# Mutating a nanobody against a Salinibacillus kushneri repeat protein

A helical glutamate, with several nanobody residues gathered around it, is the landmark of this site on a tetratricopeptide repeat-containing protein from Salinibacillus kushneri. All structures and binding effects described here come from computation, not from experiment.

Target sequence, possibly a single domain: MYALSFLGTFCLSLGQLDESISNYSRVIKLAEETNMLDIKASSLMGKGKVLFKKELYNESLLLTQESYEIFLSIGSDDYHLLLHNIASIKMKIGDIRESLKFFNKCLEYYEKHDMYFNKASLQVMNYTKN

Starting nanobody: DVQLVESGGGLVHPGGSLRLSCAASGRTLSILAMGWFRQAPGKDREFVAAIFWHAGITYYADSVQGRFTISRDNDKNSVYLQMNSLKPEDTAVYYCAAASNVRRVEDPDEYDYWGRGTQVTVSS

Modelled complex:
């Protein structure tokens, strides 16, 4: 699975879109058979990006939304990567109001994560001083 | 916009069963989650169950786990709530909800669209 995931990403960086889709599709199938939800979600996201580059926006949206739902369901922080991708796809299909909602959630994630990191660092300093 | 129509409510004796239905219509392509919430008189609206539309993953409140089952029918844009082993505490108005932008399916503030509700009464 990791080799096929690498080939999918590598083919995309070389602009070999159909081969990239094929490699991601094989990973998705294997991840389903082995119940590896994190790998399935990552490969759905990758395939969604390739479909976006091919301007197949409706198909891209379906896979990207499934990836988002899986990442949320397993408690993965990687869900935030899908916020940007969903927003970009919705912008292309003309759903501007929904696109802005997803962009704003993406900004909220970075603010919360940054504030959490700063808050945790401050709490550690307070404990060490005492 | 999305319109949600609930059906299947009614009066039932304790230990009985009911099946609620919610049909979605309108601009349904962006729905990520659908769920059920309930509100008893004088109480806050509480989460019952939800389903992620594309992944098919389900969530339940602790109070209904093992008794209630949420399911979907993609062809009919519908969700169902099978309620078994009903208790008087399950008496409430049940609301169907849908979200196009959700992180926490149990949070009612995350849901954009709501049905009118259907009454479920569990009484002797």
């Amino acid at each position: 699975m990791y080799a096929l995931s690498f080939l999918g990403t590598f083919c995309l960086s070389l602009g070999q879109l159909d081969e990239s889709i094929s490699n991601y599709s094989r990973v998705i199938k294997l991840a389903e058979e082995t119940n590896m939800l994190d790998i399935k979600a990552s490969s759905l996201m990758g395939k969604g990006k390739v479909l976006f580059k091919k301007e197949l926006y409706n198909e891209s949206l379906l896979l990207t939304q499934e990836s988002y739902e899986i990442f949320l369901s397993i408690g993965s922080d990687d869900y935030h990567l899908l916020l940007h991708n969903i927003a970009s796809i919705k912008m292309k299909i003309g759903d501007i109001r929904e696109s802005l909602k997803f962009f704003n959630k993406c900004l909220e994630y970075y603010e919360k994560h940054d504030m959490y990191f700063n808050k945790a660092s401050l709490q550690v300093m307070n404990y060490t001083k005492n | 916009d999305v319109q949600l129509v609930e059906s299947g409510g009614g009066l039932v004796h304790p230990g009985g069963s009911l099946r609620l239905s919610c049909a979605a219509s309108g601009r349904t392509l962006s729905i990520l989650a659908m769920g059920w919430f309930r509100q008893a008189p004088g109480k806050d609206r509480e989460f019952v169950a939800a389903i992620f539309w594309h992944a098919g993953i389900t969530y339940y409140a602790d109070s209904v786990q093992g008794r209630f089952t949420i399911s979907r029918d993609n062809d009919k844009n519908s969700v169902y709530l099978q309620m078994n082993s009903l208790k008087p505490e399950d008496t409430a108005v049940y609301y169907c909800a849908a979200a196009s932008n959700v992180r926490r399916v149990e949070d009612p503030d995350e849901y954009d669209y709501w049905g009118r509700g259907t009454q479920v009464t569990v009484s002797s």

Numbering runs sequentially along each chain, without an antibody scheme. The glutamate is target Glu69, which the nanobody's CDR2 meets through Phe52, His54 and Ala55. In CDR1, Leu32 rests against target Gln65, Tyr68 and Phe102, while CDR3 reaches target Tyr68, Tyr79, Glu98, Phe102 and Lys105. Each design is made from and compared with the template, the best sequence so far.

## H54D

H54D in CDR2 is predicted to impair binding severely. His54 packs against target Gln65, Glu66 and Glu69 and hydrogen-bonds to Gln65 and Glu69, whereas the aspartate design has no reliable pose. A carboxylate beside two glutamates is probably repelled. The starting sequence remains the template.

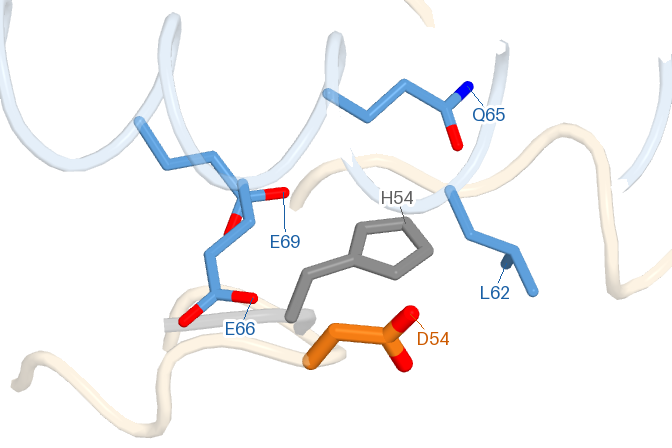
H54D laid onto the template's pose near target Gln65, Glu66 and Glu69, with the old side chain gray, the new one orange and target residues blue. In every panel, a dashed line is a polar contact in that particular model; only those that persist from model to model count as bonds in the text.

## H54R

With H54R, the modelled interface improves greatly. Arginine keeps the packing on target Gln65, Glu66 and Glu69, the hydrogen bond to Gln65 and the backbone bond to Glu69. It gives up the side-chain bond to Glu69 but reaches target Leu62, and nanobody Leu29 gains a backbone hydrogen bond to Gln65. A long, positive side chain plausibly suits this acidic patch, although no salt bridge appears. This design becomes the template.

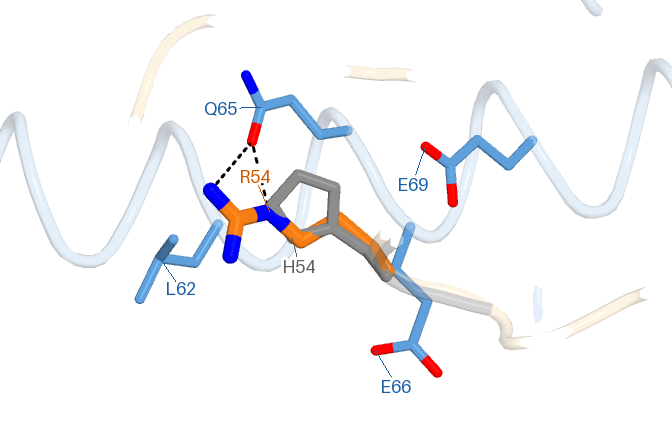
H54R beside target Leu62, Gln65, Glu66 and Glu69.

## S100M

Computed binding goes down with S100M in CDR3. Serine's hydrogen bond to target Glu98 gives way to packing, and nanobody Asp112 comes close to that like-charged glutamate. Nanobody Leu29 and Arg54 both lose their hydrogen bonds to target Gln65. The larger side chain may shift the whole pose, at a cost that new packing by Leu29 and Leu32 does not repay. The template stays.

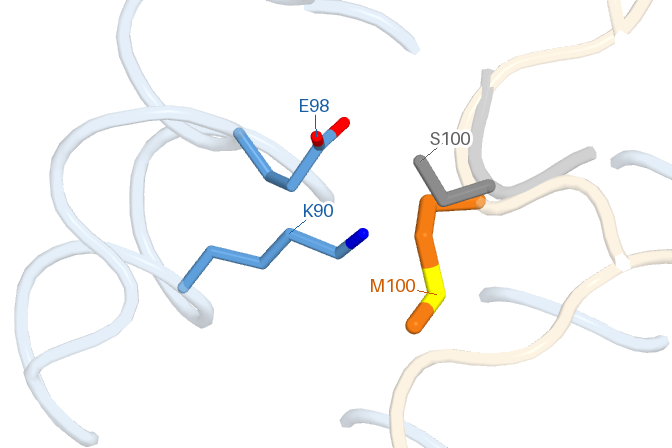
S100M with target Lys90 and Glu98.

## L32N

L32N in CDR1 reduces predicted binding and is dropped. Leucine lies against target Gln65, Tyr68 and Phe102, but asparagine only grazes Tyr68 and Glu69. Backbone hydrogen bonds from nanobody Leu29 to Gln65 and from nanobody Val102 to Tyr68 also disappear. A polar amide seems a poor substitute for leucine on this partly aromatic surface.

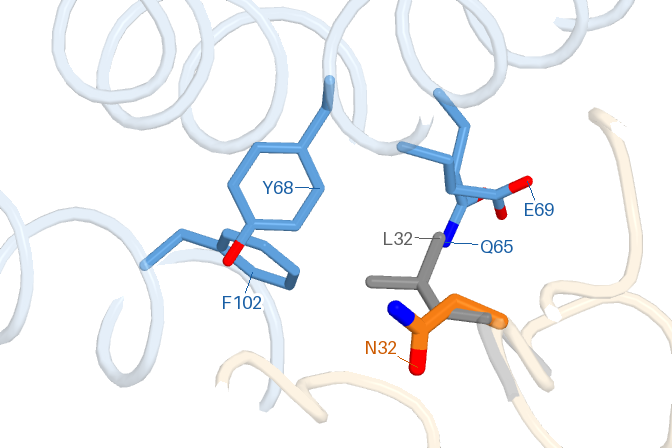
L32N among target Gln65, Tyr68, Glu69 and Phe102.

## F52W

The modelled interface improves with F52W in CDR2. Tryptophan packs on the same target residues as phenylalanine, Glu69 and Leu72, and nanobody Leu29 picks up contact with target Leu62. The broader ring may cover the helix more fully, though the nearly identical contacts do not establish that. Trp52 joins Arg54 in the template.

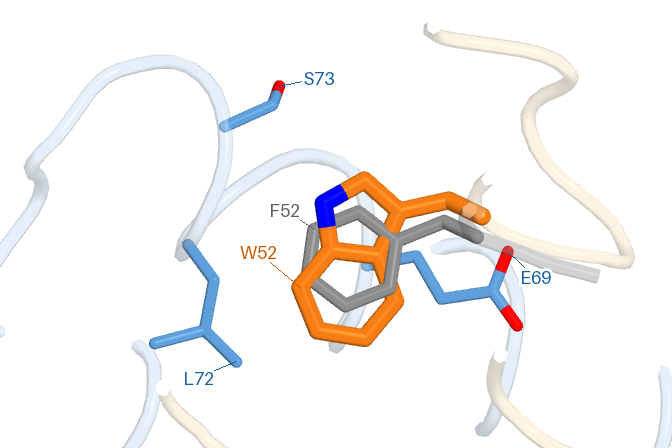
F52W next to target Glu69, Leu72 and Ser73.

## L32I

L32I sends computed binding down sharply. Isoleucine still meets target Gln65, Tyr68 and Glu69 but misses Phe102. The template's hydrogen bonds from Ser30 to target Lys90, and from the Leu29 and Trp53 backbones to target Gln65 and Glu69, are lost too. Since both side chains are hydrophobic, shape is the likely issue: branching next to the backbone may unsettle the loop. Leu32 is retained.

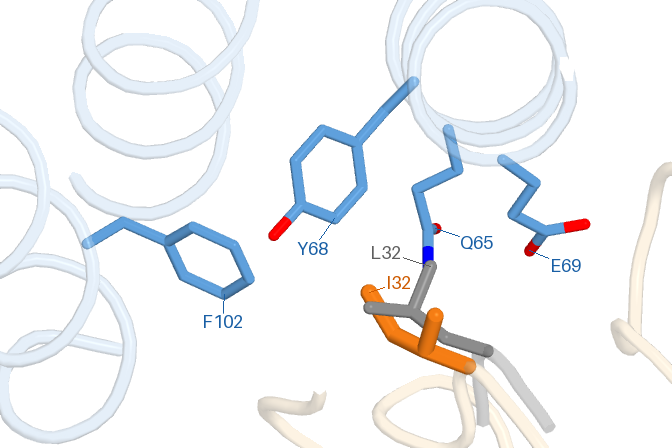
L32I with target Gln65, Tyr68, Glu69 and Phe102.

## A55R

Predicted binding is greatly reduced by A55R in CDR2. Ala55 hydrogen-bonds to target Glu69 through its backbone, and with arginine the complex cannot be placed with confidence. Positive charge is apparently not welcome everywhere near the glutamates, perhaps because this close backbone approach leaves little room. The template keeps alanine.

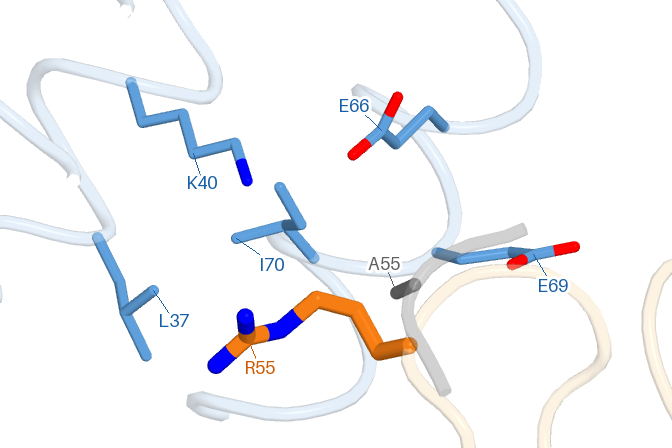
A55R with target Leu37, Lys40, Glu66, Glu69 and Ile70.

## S30G/S100V

Together, S30G in CDR1 and S100V in CDR3 are predicted to improve binding. Gly30 gives up serine's hydrogen bond to target Lys90. Ser100 by now only brushes target Glu98 and Phe102, and valine does the same. Nanobody Leu32 loses contact with Phe102, while nanobody Arg103 is no longer close to the like charge of target Lys112. That relief may help, but the contacts explain little, and neither mutation can be credited alone. Both enter the template.

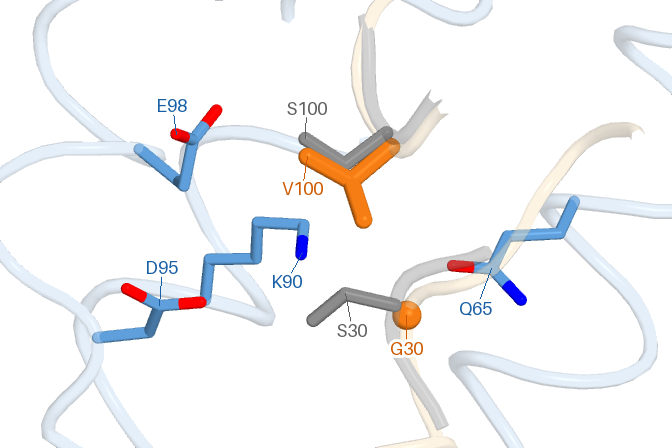
S30G/S100V with target Gln65, Lys90, Asp95 and Glu98.

## N101W/V102M

The modelled interface deteriorates badly with N101W/V102M in CDR3. Trp101 keeps asparagine's packing on target Phe102 and Lys105 and adds target Leu83 and Lys101, but loses the hydrogen bond to Lys105. Met102 preserves the backbone bond to target Tyr68. In CDR1, the backbone bond to target Gln65 passes from Leu29 to Gly30. The added bulk may displace the loops despite the wider contact, though the two mutations cannot be separated. Neither is kept.

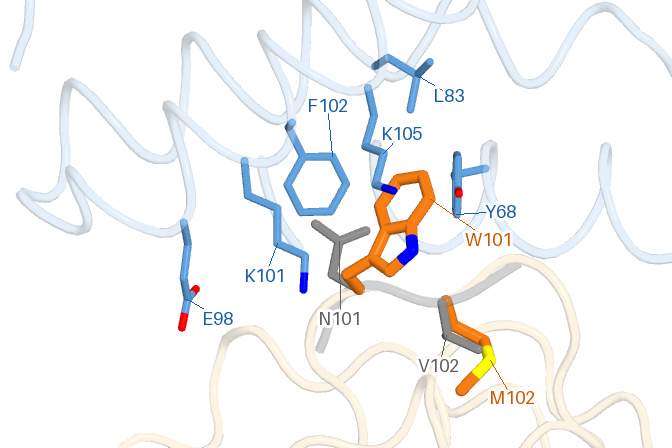
N101W/V102M with target Tyr68, Leu83, Glu98, Lys101, Phe102 and Lys105.

## G30Y

G30Y leaves predicted binding essentially unchanged. Glycine hardly reaches the target, whereas tyrosine packs against target Leu61, Lys90, Asp95 and Glu98 and hydrogen-bonds to Asp95. Meanwhile, nanobody Asn101 loses its hydrogen bond to target Lys105. There is room for a ring here, but gains and losses may cancel. Gly30 stays in the template.

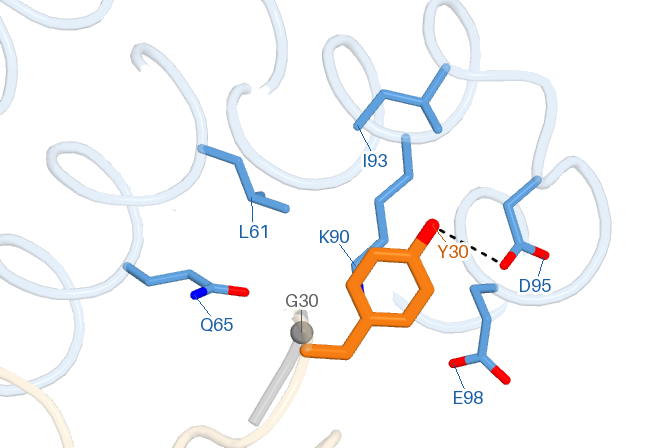
G30Y among target Leu61, Gln65, Lys90, Ile93, Asp95 and Glu98.

## R54E

R54E is predicted to impair binding heavily. Arg54 lies along target Leu62, Glu66 and Glu69, and glutamate in its place yields no dependable pose. Aspartate behaves the same way, which points to negative charge more than length as the problem. Arg54 is retained.

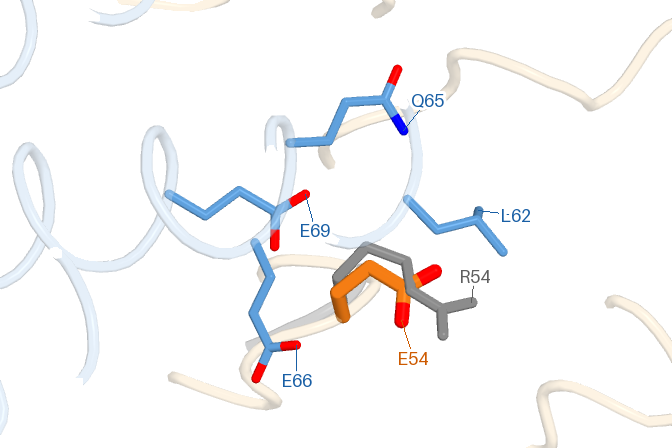
R54E laid onto the template's pose beside target Leu62, Gln65, Glu66 and Glu69.

## G30L/W53A

Computed binding goes far down with G30L/W53A, and the pair is discarded. Leu30 makes only glancing contact with target Gln65, Lys90 and Asp95, little more than glycine does. In CDR2, Ala53 lacks the backbone hydrogen bond that Trp53 makes to target Glu69. The tryptophan may hold the loop in shape for that bond, but this design does not isolate its role.

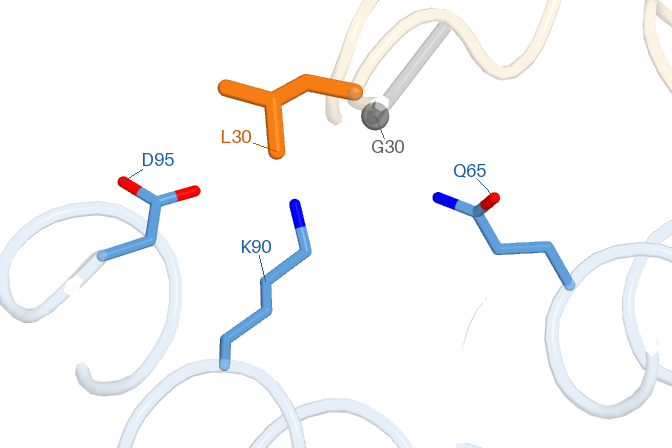
The G30L mutation with target Gln65, Lys90 and Asp95.

## L32T/W53K

With L32T/W53K, predicted binding is strongly reduced. No trustworthy pose emerges to compare with Leu32's packing on target Gln65, Tyr68 and Glu69 or Trp53's backbone bond to Glu69. Threonine is both polar and branched near the backbone, combining the suspected drawbacks of asparagine and isoleucine, though Lys53 could be equally responsible. The template is unchanged.

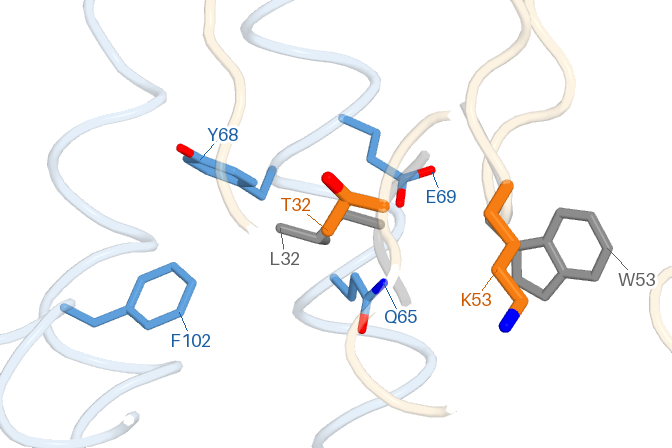
L32T/W53K with target Gln65, Tyr68, Glu69 and Phe102.

## G30L/I31L

The modelled interface deteriorates with G30L/I31L in CDR1. Leu30 now packs on target Asp95, and Leu31, like isoleucine, only skims target Gln65 and Glu69. Nanobody Leu29 gains contact with target Asn58, and Arg54 recovers its packing and hydrogen bond with Gln65. These additions do not account for the decline, although leucine is a poor chemical match for aspartate. Neither mutation is carried forward.

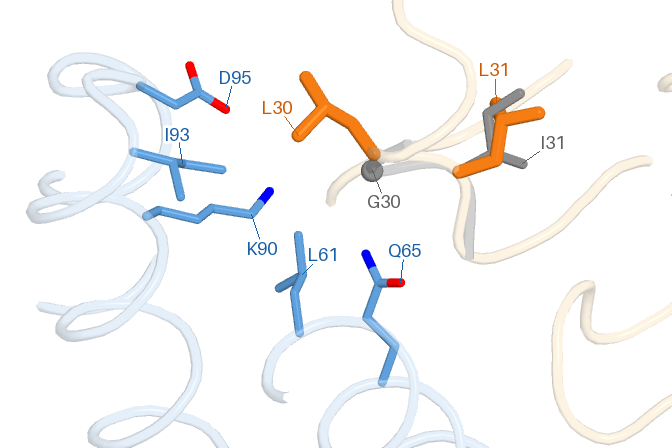
G30L/I31L with target Leu61, Gln65, Lys90, Ile93 and Asp95.

## W52K/N101Q

W52K/N101Q brings a steep fall in computed binding. In the template, Trp52 covers target Glu69 and Leu72, and Asn101 packs on target Phe102 and Lys105 while hydrogen-bonding to the latter. The new design has no well-defined pose. Lysine removes a broad aromatic face and glutamine moves the amide outward, and either could matter. Both mutations are dropped.

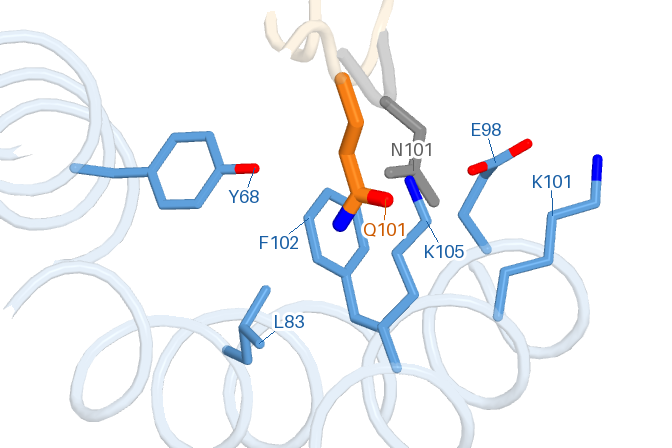
The N101Q mutation laid onto the template's pose, with target Tyr68, Leu83, Glu98, Lys101, Phe102 and Lys105.

## R103K

Predicted binding is about the same with R103K in CDR3. Lysine reproduces arginine's packing and hydrogen bond with target Tyr79 and also touches target Leu72. A long chain ending in a hydrogen-bond donor seems sufficient here. The template keeps Arg103.

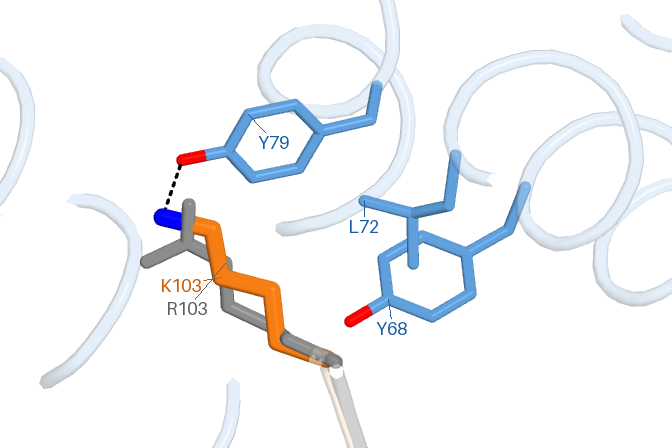
R103K beside target Tyr68, Leu72 and Tyr79.

## L32K/V102L

L32K/V102L makes the modelled interface deteriorate severely. The template meets target Tyr68 through both Leu32's side chain and Val102's backbone, and changing the two leaves no credible pose. A charge in place of Leu32 is a plausible cause, given the other substitutions there, but Leu102 may contribute. The pair is not kept.

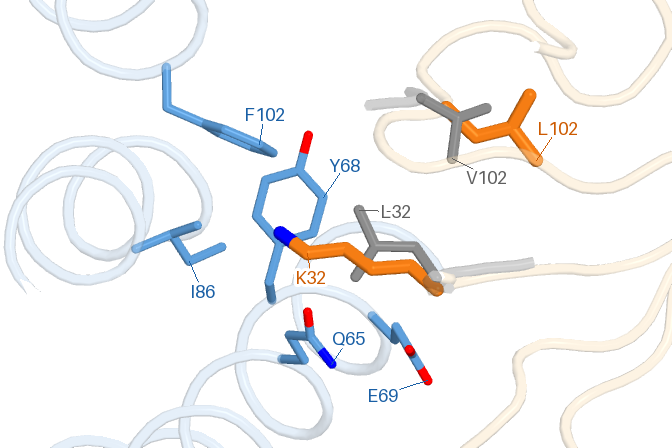
L32K/V102L laid onto the template's pose, with target Gln65, Tyr68, Glu69, Ile86 and Phe102.

## The resulting nanobody

The best design overall carries S30G/F52W/H54R/S100V. Its predicted binding is greatly improved over the start, and its interface is modelled with confidence.

Final sequence: DVQLVESGGGLVHPGGSLRLSCAASGRTLGILAMGWFRQAPGKDREFVAAIWWRAGITYYADSVQGRFTISRDNDKNSVYLQMNSLKPEDTAVYYCAAAVNVRRVEDPDEYDYWGRGTQVTVSS

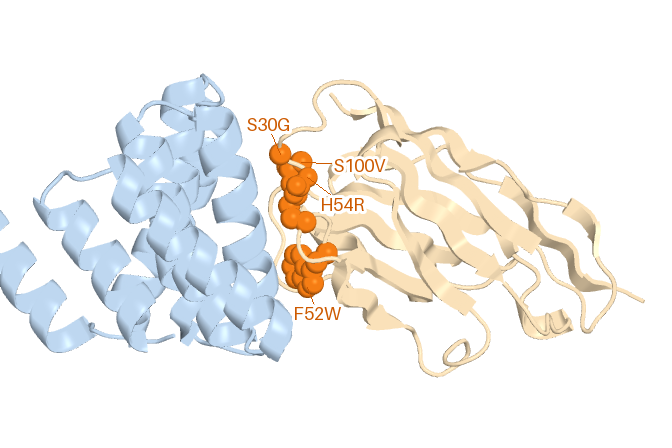
The final complex, with the target pale blue, the nanobody pale orange and side chains that differ from the start as orange spheres.

## What this target wants from a binder

The predictions favor a binder centered on target Glu69, which receives backbone hydrogen bonds from nanobody Trp53, Arg54 and Ala55. Position 54 does best with a long, positive side chain lying along target Leu62, Glu66 and Glu69. Position 52 favors a broad aromatic ring over Glu69 and Leu72, and position 55 prefers alanine to arginine. Position 32 favors leucine against target Gln65 and Tyr68, where even isoleucine is a poor replacement.

Around this core, nanobody Leu29 packs on target Leu61 and Leu62 and bonds through its backbone to Gln65, while Arg27 forms a salt bridge with target Asp95. In CDR3, Asn101 bonds to target Lys105 and the Val102 backbone to target Tyr68. Position 103 accepts arginine or lysine against target Tyr79, and position 30 accepts glycine or tyrosine.

The models argue against acidic residues at position 54, arginine at 55 and methionine at 100. They also suggest leaving Leu32, Trp53, Asn101 and Val102 alone, although the last three are changed only in paired mutations. Extra contacts are not in themselves a reason to expect better binding.